# Fitting a minibinder to an Aha1-like domain

A phenylalanine on a loop is the landmark of this site, which also takes in a helix bearing both charged and hydrophobic side chains. The target is the Activator of Hsp90 ATPase homologue 1/2-like C-terminal domain-containing protein from Ignavibacteria, and the binder has 63 residues.

Target sequence: MSNELIVKKEIILNAAPAEVWDALTNPEKTKFYMFNCKVVTDWKVGSPIVWEGAEDGKEYVKGNVLKFEKDKLLEYITFDPNSVTKDDPDNHLSVNMQLVPEGNKTLLKITQGDFSKISDAQKRYDETILGWEYALGGLKKLIDG

Starting binder: MKKKKSKNPDEFKDFEEFVEKVLEIRKDDDDEDDLPELFLEDFGIPPEAGEIIEKVYKRYKKQ

Co-folded model of the target and the binder:
């Protein structure tokens, strides 16, 4: 079977899917847990998505929306626009976020990958796990208080 | 009551711990002088956080 390197993270949030969804898609909320970056996009499938520094306006991550099902599922591809390999599709990663209602709470499932084809695959995979742990800790503080 | 951005010591400690863990992954890289910018390619970190990253990086390089 394939040697995939896919980050998989889950977290329980003490809010309904609609509130969690707003925190995932609202640029004024993403800046508090996604490394001071605002998500900038119209969320139409195929449209550009940019993670923009809230203070400097710089484009730190770019990509395109792949899926958008309000309160349920979003998916987008990512690449570093400042990287010399930005135009190589093998260095593009996809991020998938799925919301599963659990009573008055939400189970958020996140995947990102596949890191197996990119340079420094294992190290970037390990760094990305740490990045999500930090970001999701911030998201939980934002949602749960 | 909504909390505003604050200078909580624990908040910076958590971010410094994150940076230290990422640097540990890269500790065996022989020639990476640009680690603060490079290790964050998949997330992007704005310049105001960069001073904390550089502080942690300099501390880590002294090991």
């Amino acid at each position: 079977m394939s040697n995939e390197l896919i980050v998989k993270k889950e977290i329980i949030l003490n809010a309904a899917p609609a509130e969690v969804w707003d925190a995932l898609t609202n640029p004024e909320k993403t800046k508090f847990y996604m490394f001071n970056c605002k998500v900038v996009t119209d969320w139409k499938v195929g449209s550009p998505i940019v993670w923009e520094g809230a203070e400097d306006g710089k484009e730190y991550v770019k990509g395109n929306v792949l899926k958008f099902e309000k309160d349920k599922l979003l998916e987008y591809i990512t690449f570093d626009p400042n990287s010399v390999t930005k135009d190589d599709p093998d260095n593009h990663l996809s991020v998938n976020m799925q919301l599963v209602p659990e009573g008055n709470k939400t189970l958020l499932k996140i995947t990102q990958g596949d890191f197996s084809k990119i340079s420094d695959a294992q190290k970037r995979y390990d760094e990305t796990i740490l990045g999500w742990e930090y970001a999701l800790g911030g998201l939980k503080k934002l949602i749960d208080g | 009551m909504k909390k505003k951005k604050s200078k909580n010591p624990d908040e910076f400690k958590d971010f410094e711990e994150f940076v230290e863990k990422v640097l540990e992954i890269r500790k065996d890289d022989d020639d990476e002088d640009d680690l603060p910018e490079l290790f964050l390619e998949d997330f992007g970190i704005p310049p105001e956080a960069g001073e904390i990253i550089e502080k942690v990086y300099k501390r880590y390089k002294k090991q």

That landmark, target Phe35, starts out against binder Phe15, Phe18, Phe43, Ile45 and Pro46. Each mutant is made from the best design so far, called the template, and compared with it. Every structure and binding verdict here comes from computation, with nothing measured.

## A49Y

Problem: What is the expected binding outcome of A49Y?

Solution: Much improved binding is predicted. Binder Ala49, in helix 3, has no steady contact, whereas tyrosine reaches target Phe35 and Asn36. The ring plausibly covers loop surface that a methyl group cannot, outweighing binder Phe43's loss of contact with target Phe35 and Thr128. This mutant becomes the template.

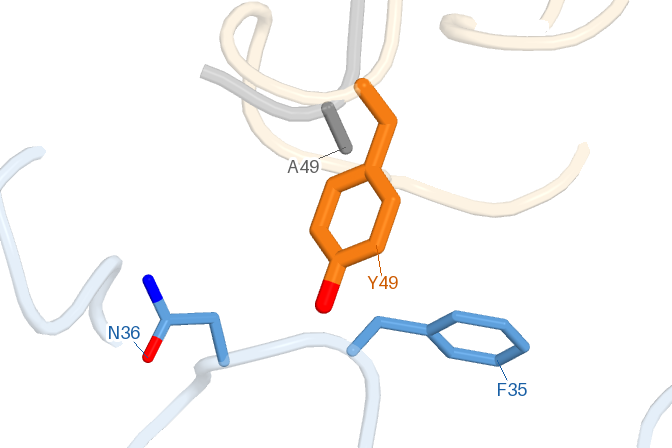
A49Y beside target Phe35 and Asn36, with the old side chain gray, the new one orange and target residues blue. The close-ups each come from a single predicted structure, whose polar contacts are dashed; the text counts only contacts that most of the models share.

## I45Y

Problem: Is this binder improved by I45Y?

Solution: It appears not; predicted binding worsens sharply. Either side chain at this binder loop position rests on target Phe35, but with tyrosine the pose shifts and binder Arg26 loses its salt bridge to target Asp120. The ring may be too bulky here, and Ile45 stays.

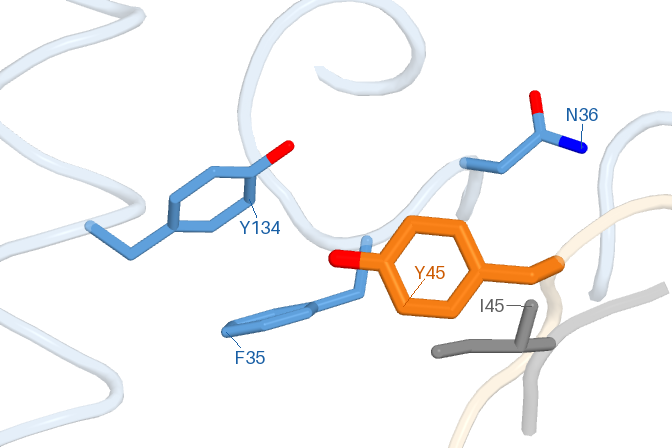
I45Y near target Phe35, Asn36 and Tyr134, with the old binder laid onto the new pose.

## F18V and E48Q

Problem: Do F18V and E48Q strengthen binding to the target?

Solution: No, modelled binding gets far weaker. In binder helix 1, Phe18 spans target Phe35, Leu130, Gly131 and Tyr134; valine reaches only Tyr134. In helix 3, glutamine gives up Glu48's hydrogen bond to target Asn36. Either loss could matter, and neither swap is kept.

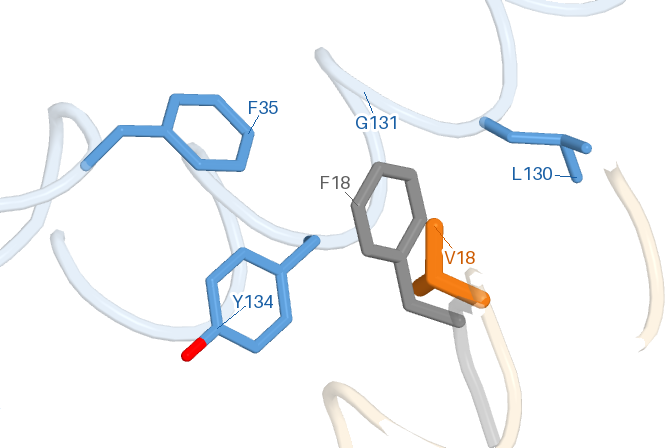
F18V among target Phe35, Leu130, Gly131 and Tyr134.

## F15L, R26K and E48R

Problem: Any binding penalty from F15L, R26K and E48R?

Solution: Yes, a large predicted penalty, so the template stands. Its Phe15 lies against target Phe35 and Tyr134, its Arg26 pairs with target Asp120 and Glu127, and its Glu48 bonds to target Asn36. The mutant cannot be placed reliably, so the fate of these contacts is unknown.

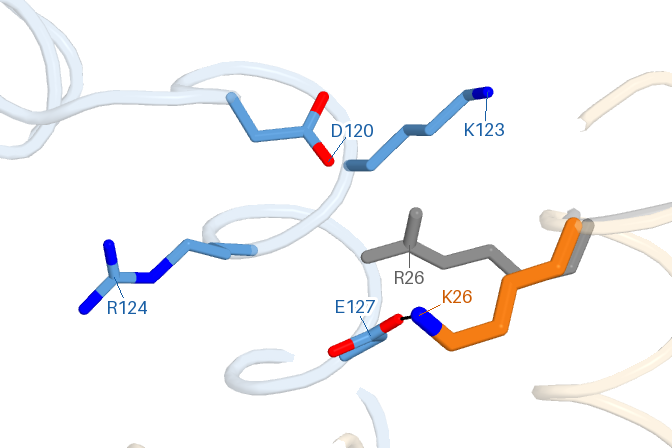
R26K with target Asp120, Lys123, Arg124 and Glu127.

## D14E, F43K and E48H

Problem: Is the D14E, F43K and E48H mutant predicted to strengthen or weaken binding?

Solution: It is predicted to weaken it greatly. Binder Glu14 retains the salt bridge to target Lys141, and binder His48 the hydrogen bond to target Asn36. In helix 2, Lys43 forms a salt bridge with target Glu127 where phenylalanine packed. These reasonable contacts do not explain the drop. The template is unchanged.

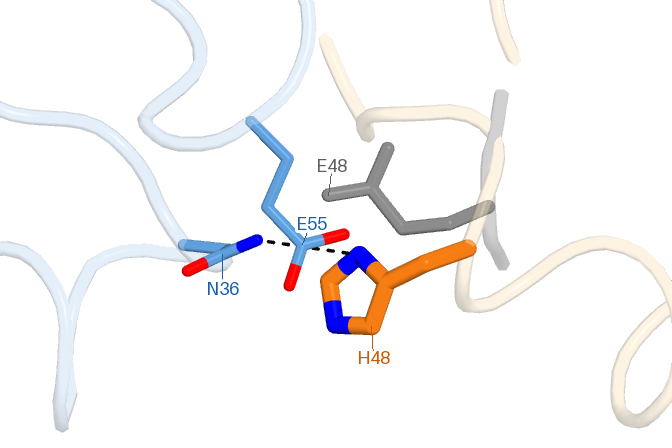
E48H beside target Asn36 and Glu55.

## F18Y and I25K

Problem: If F18Y and I25K go into the binder, is the complex more or less stable?

Solution: Far less stable, by prediction, and without a dependable pose. Tyrosine adds a hydroxyl to binder Phe18's largely nonpolar surroundings. Binder Ile25 lies along target Lys123, Asp126 and Glu127, where lysine would meet mixed charges. Burying either new polar group may be costly, and both swaps are dropped.

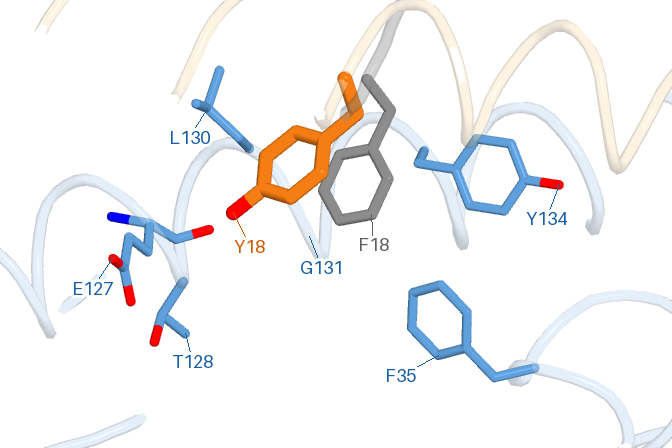
F18Y near target Phe35, Leu130, Gly131 and Tyr134, with the mutant laid onto the template's pose.

## F18L, V22T and D42W

Problem: What is the expected binding outcome of F18L, V22T and D42W?

Solution: Probably diminished binding, though the prediction is uncertain. Binder Leu18 keeps most of the ring's partners but misses target Gly131. Binder Thr22 touches target Glu127 as valine does, and binder Trp42 trades packing on target Arg124 for a backbone hydrogen bond. A poorer fit at position 18 may contribute. The template stays.

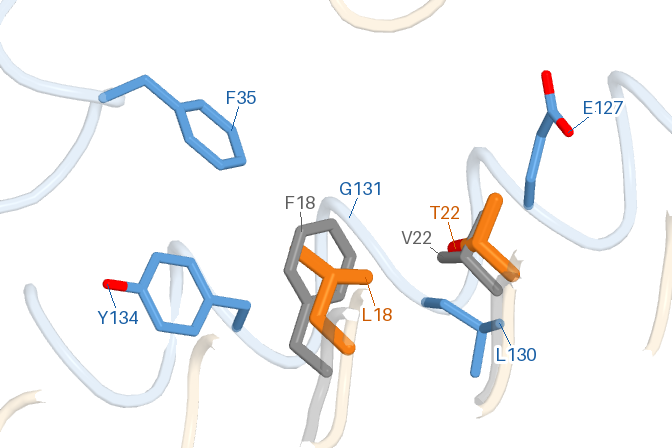
F18L and V22T with target Phe35, Glu127, Leu130, Gly131 and Tyr134.

## D14A and E41R

Problem: Is this binder improved by D14A and E41R?

Solution: It appears so; predicted binding improves. In binder helix 1, Ala14 still touches target Tyr134 but loses aspartate's salt bridge to target Lys141. In helix 2, Glu41 has no steady partner, while arginine reaches target Asn82, though it also nears the positive target Arg124. Binder Phe43 gains contact with target Gly131. Added packing may help, since the charge pairings do not explain the gain. Both swaps enter the template.

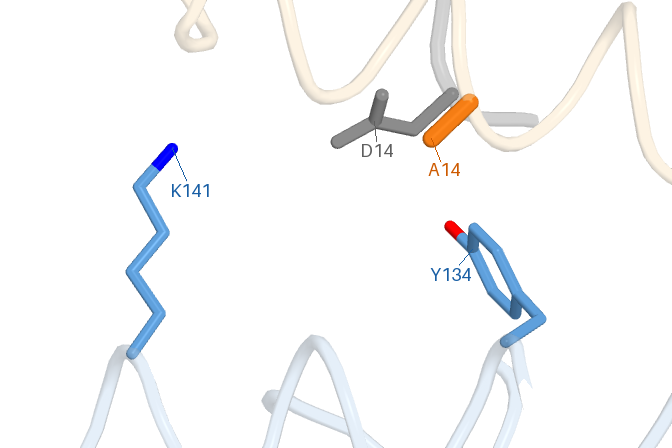
D14A beside target Tyr134 and Lys141.

## A14S and R26E

Problem: Do A14S and R26E strengthen binding to the target?

Solution: No, computed binding gets much weaker. Binder Ser14 only grazes target Tyr134. Reversing the charge at binder position 26 exchanges salt bridges to target Asp120 and Glu127 for pairing with target Lys123, and the pose shifts. Repulsion from Glu127 is a likely contributor. Neither swap is carried forward.

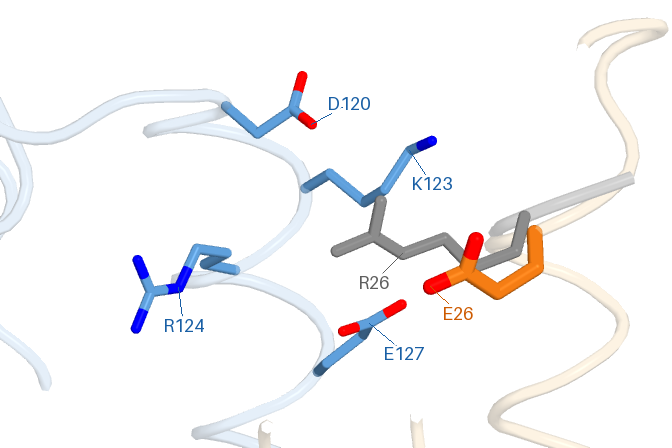
R26E among target Asp120, Lys123, Arg124 and Glu127.

## R41Y, F43H and P46A

Problem: Any binding penalty from R41Y, F43H and P46A?

Solution: Yes, a heavy one is predicted. Binder Tyr41 loses target Asn82, and binder His43 hydrogen-bonds to target Glu127 but leaves Gly131. In the binder loop, Pro46 nestles against target Phe35, Cys37 and Tyr60, whereas alanine meets only Asn36. Lost packing and a looser loop may both count. The template holds.

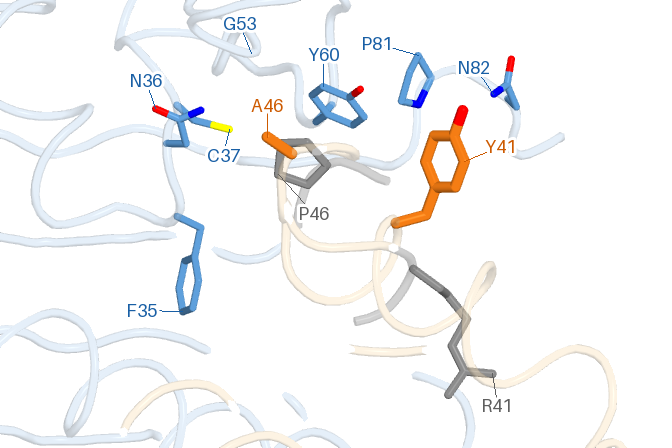
P46A and R41Y with target Phe35, Asn36, Cys37, Tyr60 and Asn82.

## F15Q, K21F and E48R

Problem: Is the F15Q, K21F and E48R mutant predicted to strengthen or weaken binding?

Solution: It is predicted to weaken it severely, and no trustworthy pose emerges. Glutamine replaces a binder ring that meets target Phe35 and Tyr134, and arginine reverses the charge facing target Asn36. Phenylalanine might seem to suit target Leu130, the partner of binder Lys21, but any benefit is hidden. The mutant is set aside.

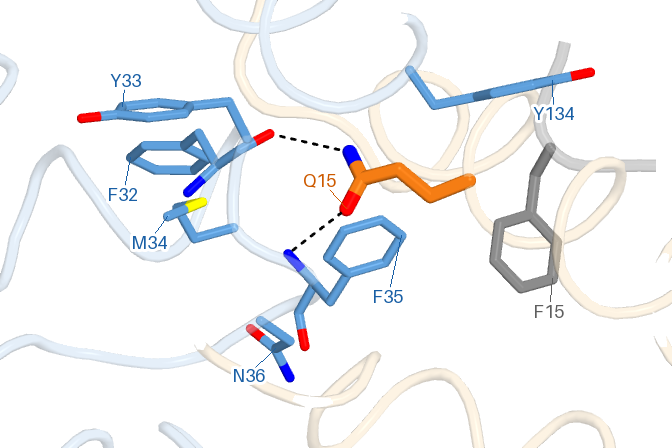
F15Q near target Phe35, Asn36 and Tyr134.

## F15L and D42K

Problem: If F15L and D42K go into the binder, is the complex more or less stable?

Solution: Much less stable in the model, with the binder's placement unresolved. Binder Asp42 forms a salt bridge with target Arg124, which lysine could repel, and leucine lacks binder Phe15's flat aromatic face. Either may be responsible, and the template keeps both original residues.

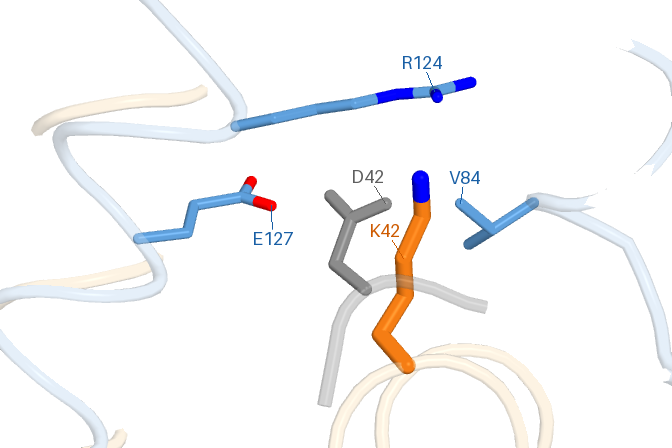
D42K with target Val84, Arg124 and Glu127.

## F15Y, R41F and D42E

Problem: What is the expected binding outcome of F15Y, R41F and D42E?

Solution: Greatly diminished binding is expected. The swaps add a hydroxyl near target Phe35 and Tyr134, replace the arginine touching target Asn82, and lengthen the acid beside target Arg124 and Glu127. Without a reliable pose, the cause remains open. The template is retained.

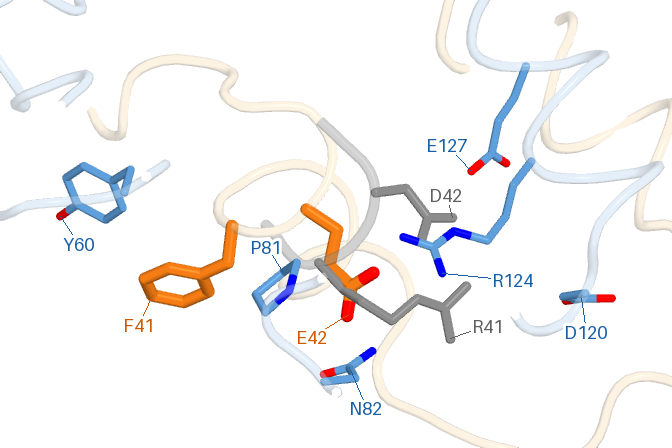
D42E and R41F near target Asn82, Arg124 and Glu127, with the mutant laid onto the template's pose.

## V22N, I25V and E48D

Problem: Is this binder improved by V22N, I25V and E48D?

Solution: It appears not; predicted binding falls steeply. Binder position 22 moves from target Glu127 to Leu130, binder Val25 loses isoleucine's hold on the target helix, and binder Asp48 makes no bond to target Asn36. The pose shifts, taking binder Phe18 off target Phe35 and Gly131. The shorter side chains may lack reach, and none of the swaps is kept.

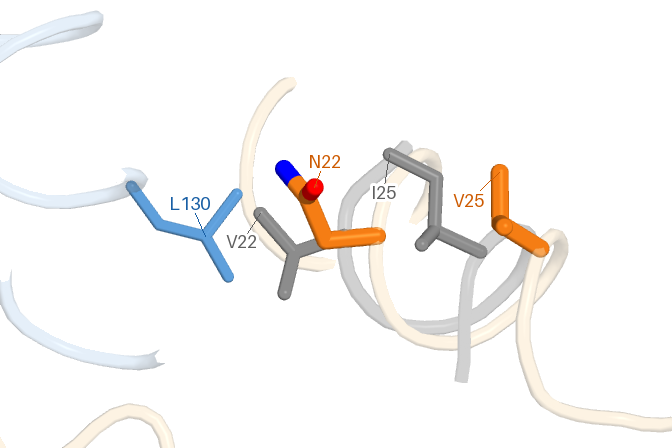
I25V and V22N near target Leu130, with the old binder laid onto the new pose.

## F15W and E48H

Problem: Do F15W and E48H strengthen binding to the target?

Solution: No, predicted binding gets far weaker. Binder Trp15 keeps target Tyr134 but loses Phe35, as does binder Tyr49. Binder His48 hydrogen-bonds to target Glu55 instead of Asn36. Together these changes suggest a loosened grip on the target loop. The template stands.

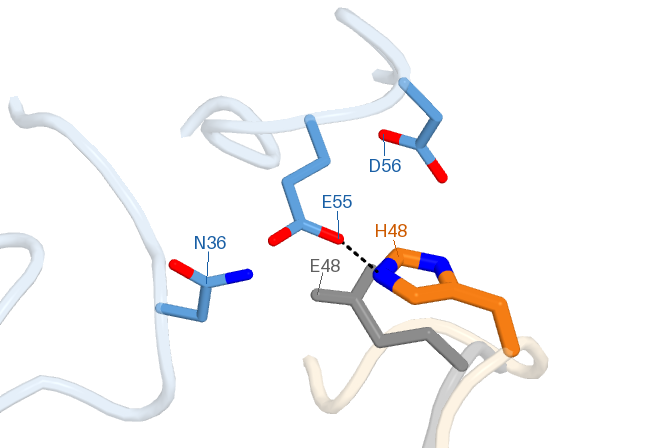
E48H with target Asn36, Glu55 and Asp56.

## R26E and D42M

Problem: Any binding penalty from R26E and D42M?

Solution: Yes, a large computed penalty, and no settled pose. Glutamate again replaces the binder arginine that serves target Asp120 and Glu127, while methionine cannot form a salt bridge with target Arg124. Both R26E mutants fare poorly, which points toward the charge reversal without isolating it. Both swaps are discarded.

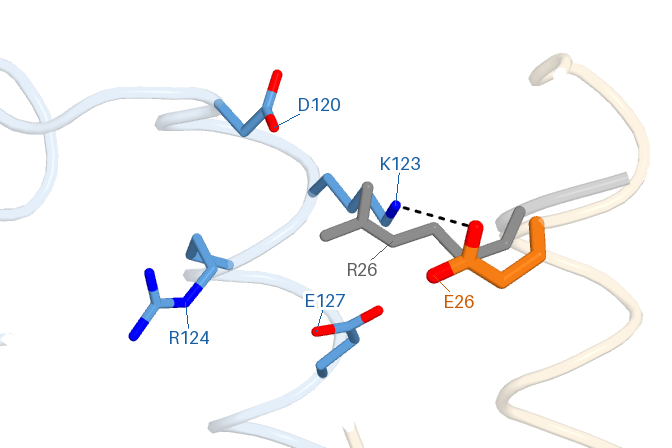
R26E beside target Asp120, Lys123, Arg124 and Glu127.

## E48V

Problem: Is the E48V mutant predicted to strengthen or weaken binding?

Solution: It is predicted to weaken it greatly. Binder Glu48 sits near the acidic target Glu55 and Asp56, so removing its charge looks attractive. Yet valine only brushes Glu55, and its side chain cannot hydrogen-bond to target Asn36. This lone swap suggests that glutamate's reach and bonding outweigh the repulsion. Glu48 stays.

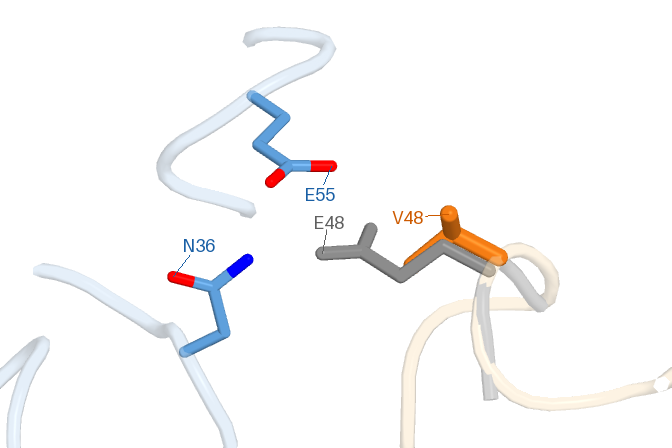
E48V beside target Asn36 and Glu55.

## D29E, L38H and D42Q

Problem: If D29E, L38H and D42Q go into the binder, is the complex more or less stable?

Solution: More stable, according to the prediction. In a binder loop, Glu29 preserves the salt bridge to target Lys123, though it approaches the acidic Asp120. In helix 2, His38 hydrogen-bonds to target Glu127, where leucine has no steady contact. Binder Gln42 gives up a salt bridge but hydrogen-bonds to target Arg124, including its backbone, and to Glu127 and Thr128. A neutral amide both donates and accepts hydrogen bonds, which plausibly suits this mixed patch, although the swaps share the credit. All are kept.

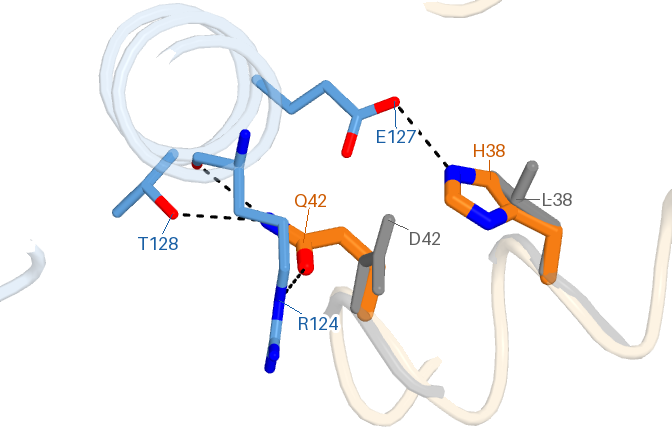
D42Q and L38H with target Arg124, Glu127 and Thr128.

## The resulting design

The best design carries A49Y, D14A, E41R, D29E, L38H and D42Q, and is predicted to bind far better than the start.

Final binder: MKKKKSKNPDEFKAFEEFVEKVLEIRKDEDDEDDLPEHFLRQFGIPPEYGEIIEKVYKRYKKQ

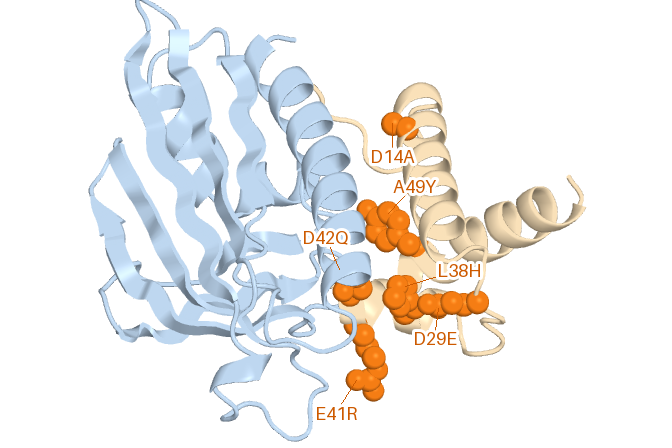
The final complex, with the target pale blue, the binder pale orange and side chains that differ from the start as orange spheres.

## What this target wants

The predictions favor hydrophobic cover around target Phe35 and Tyr134, supplied by binder Phe15, Phe18, Ile45, Pro46 and Tyr49. Single swaps give the clearest evidence: tyrosine helps at position 49 but hurts at 45, and glutamate beats valine at 48, probably by reaching target Asn36.

Along the target helix, they favor nonpolar packing from binder Val22, Ile25 and Phe43, arginine at binder position 26 facing target Asp120 and Glu127, and hydrogen-bonding side chains at binder positions 38 and 42. These preferences rest on combined swaps and are less certain, as are those for binder Ala14, Glu29 and Arg41.

On the binder, the predictions argue against replacing Phe15, Phe18 or Glu48, or putting an acid at position 26. They also caution against judging by charge alone, since the favored designs give up some salt bridges while gaining packing or hydrogen bonds.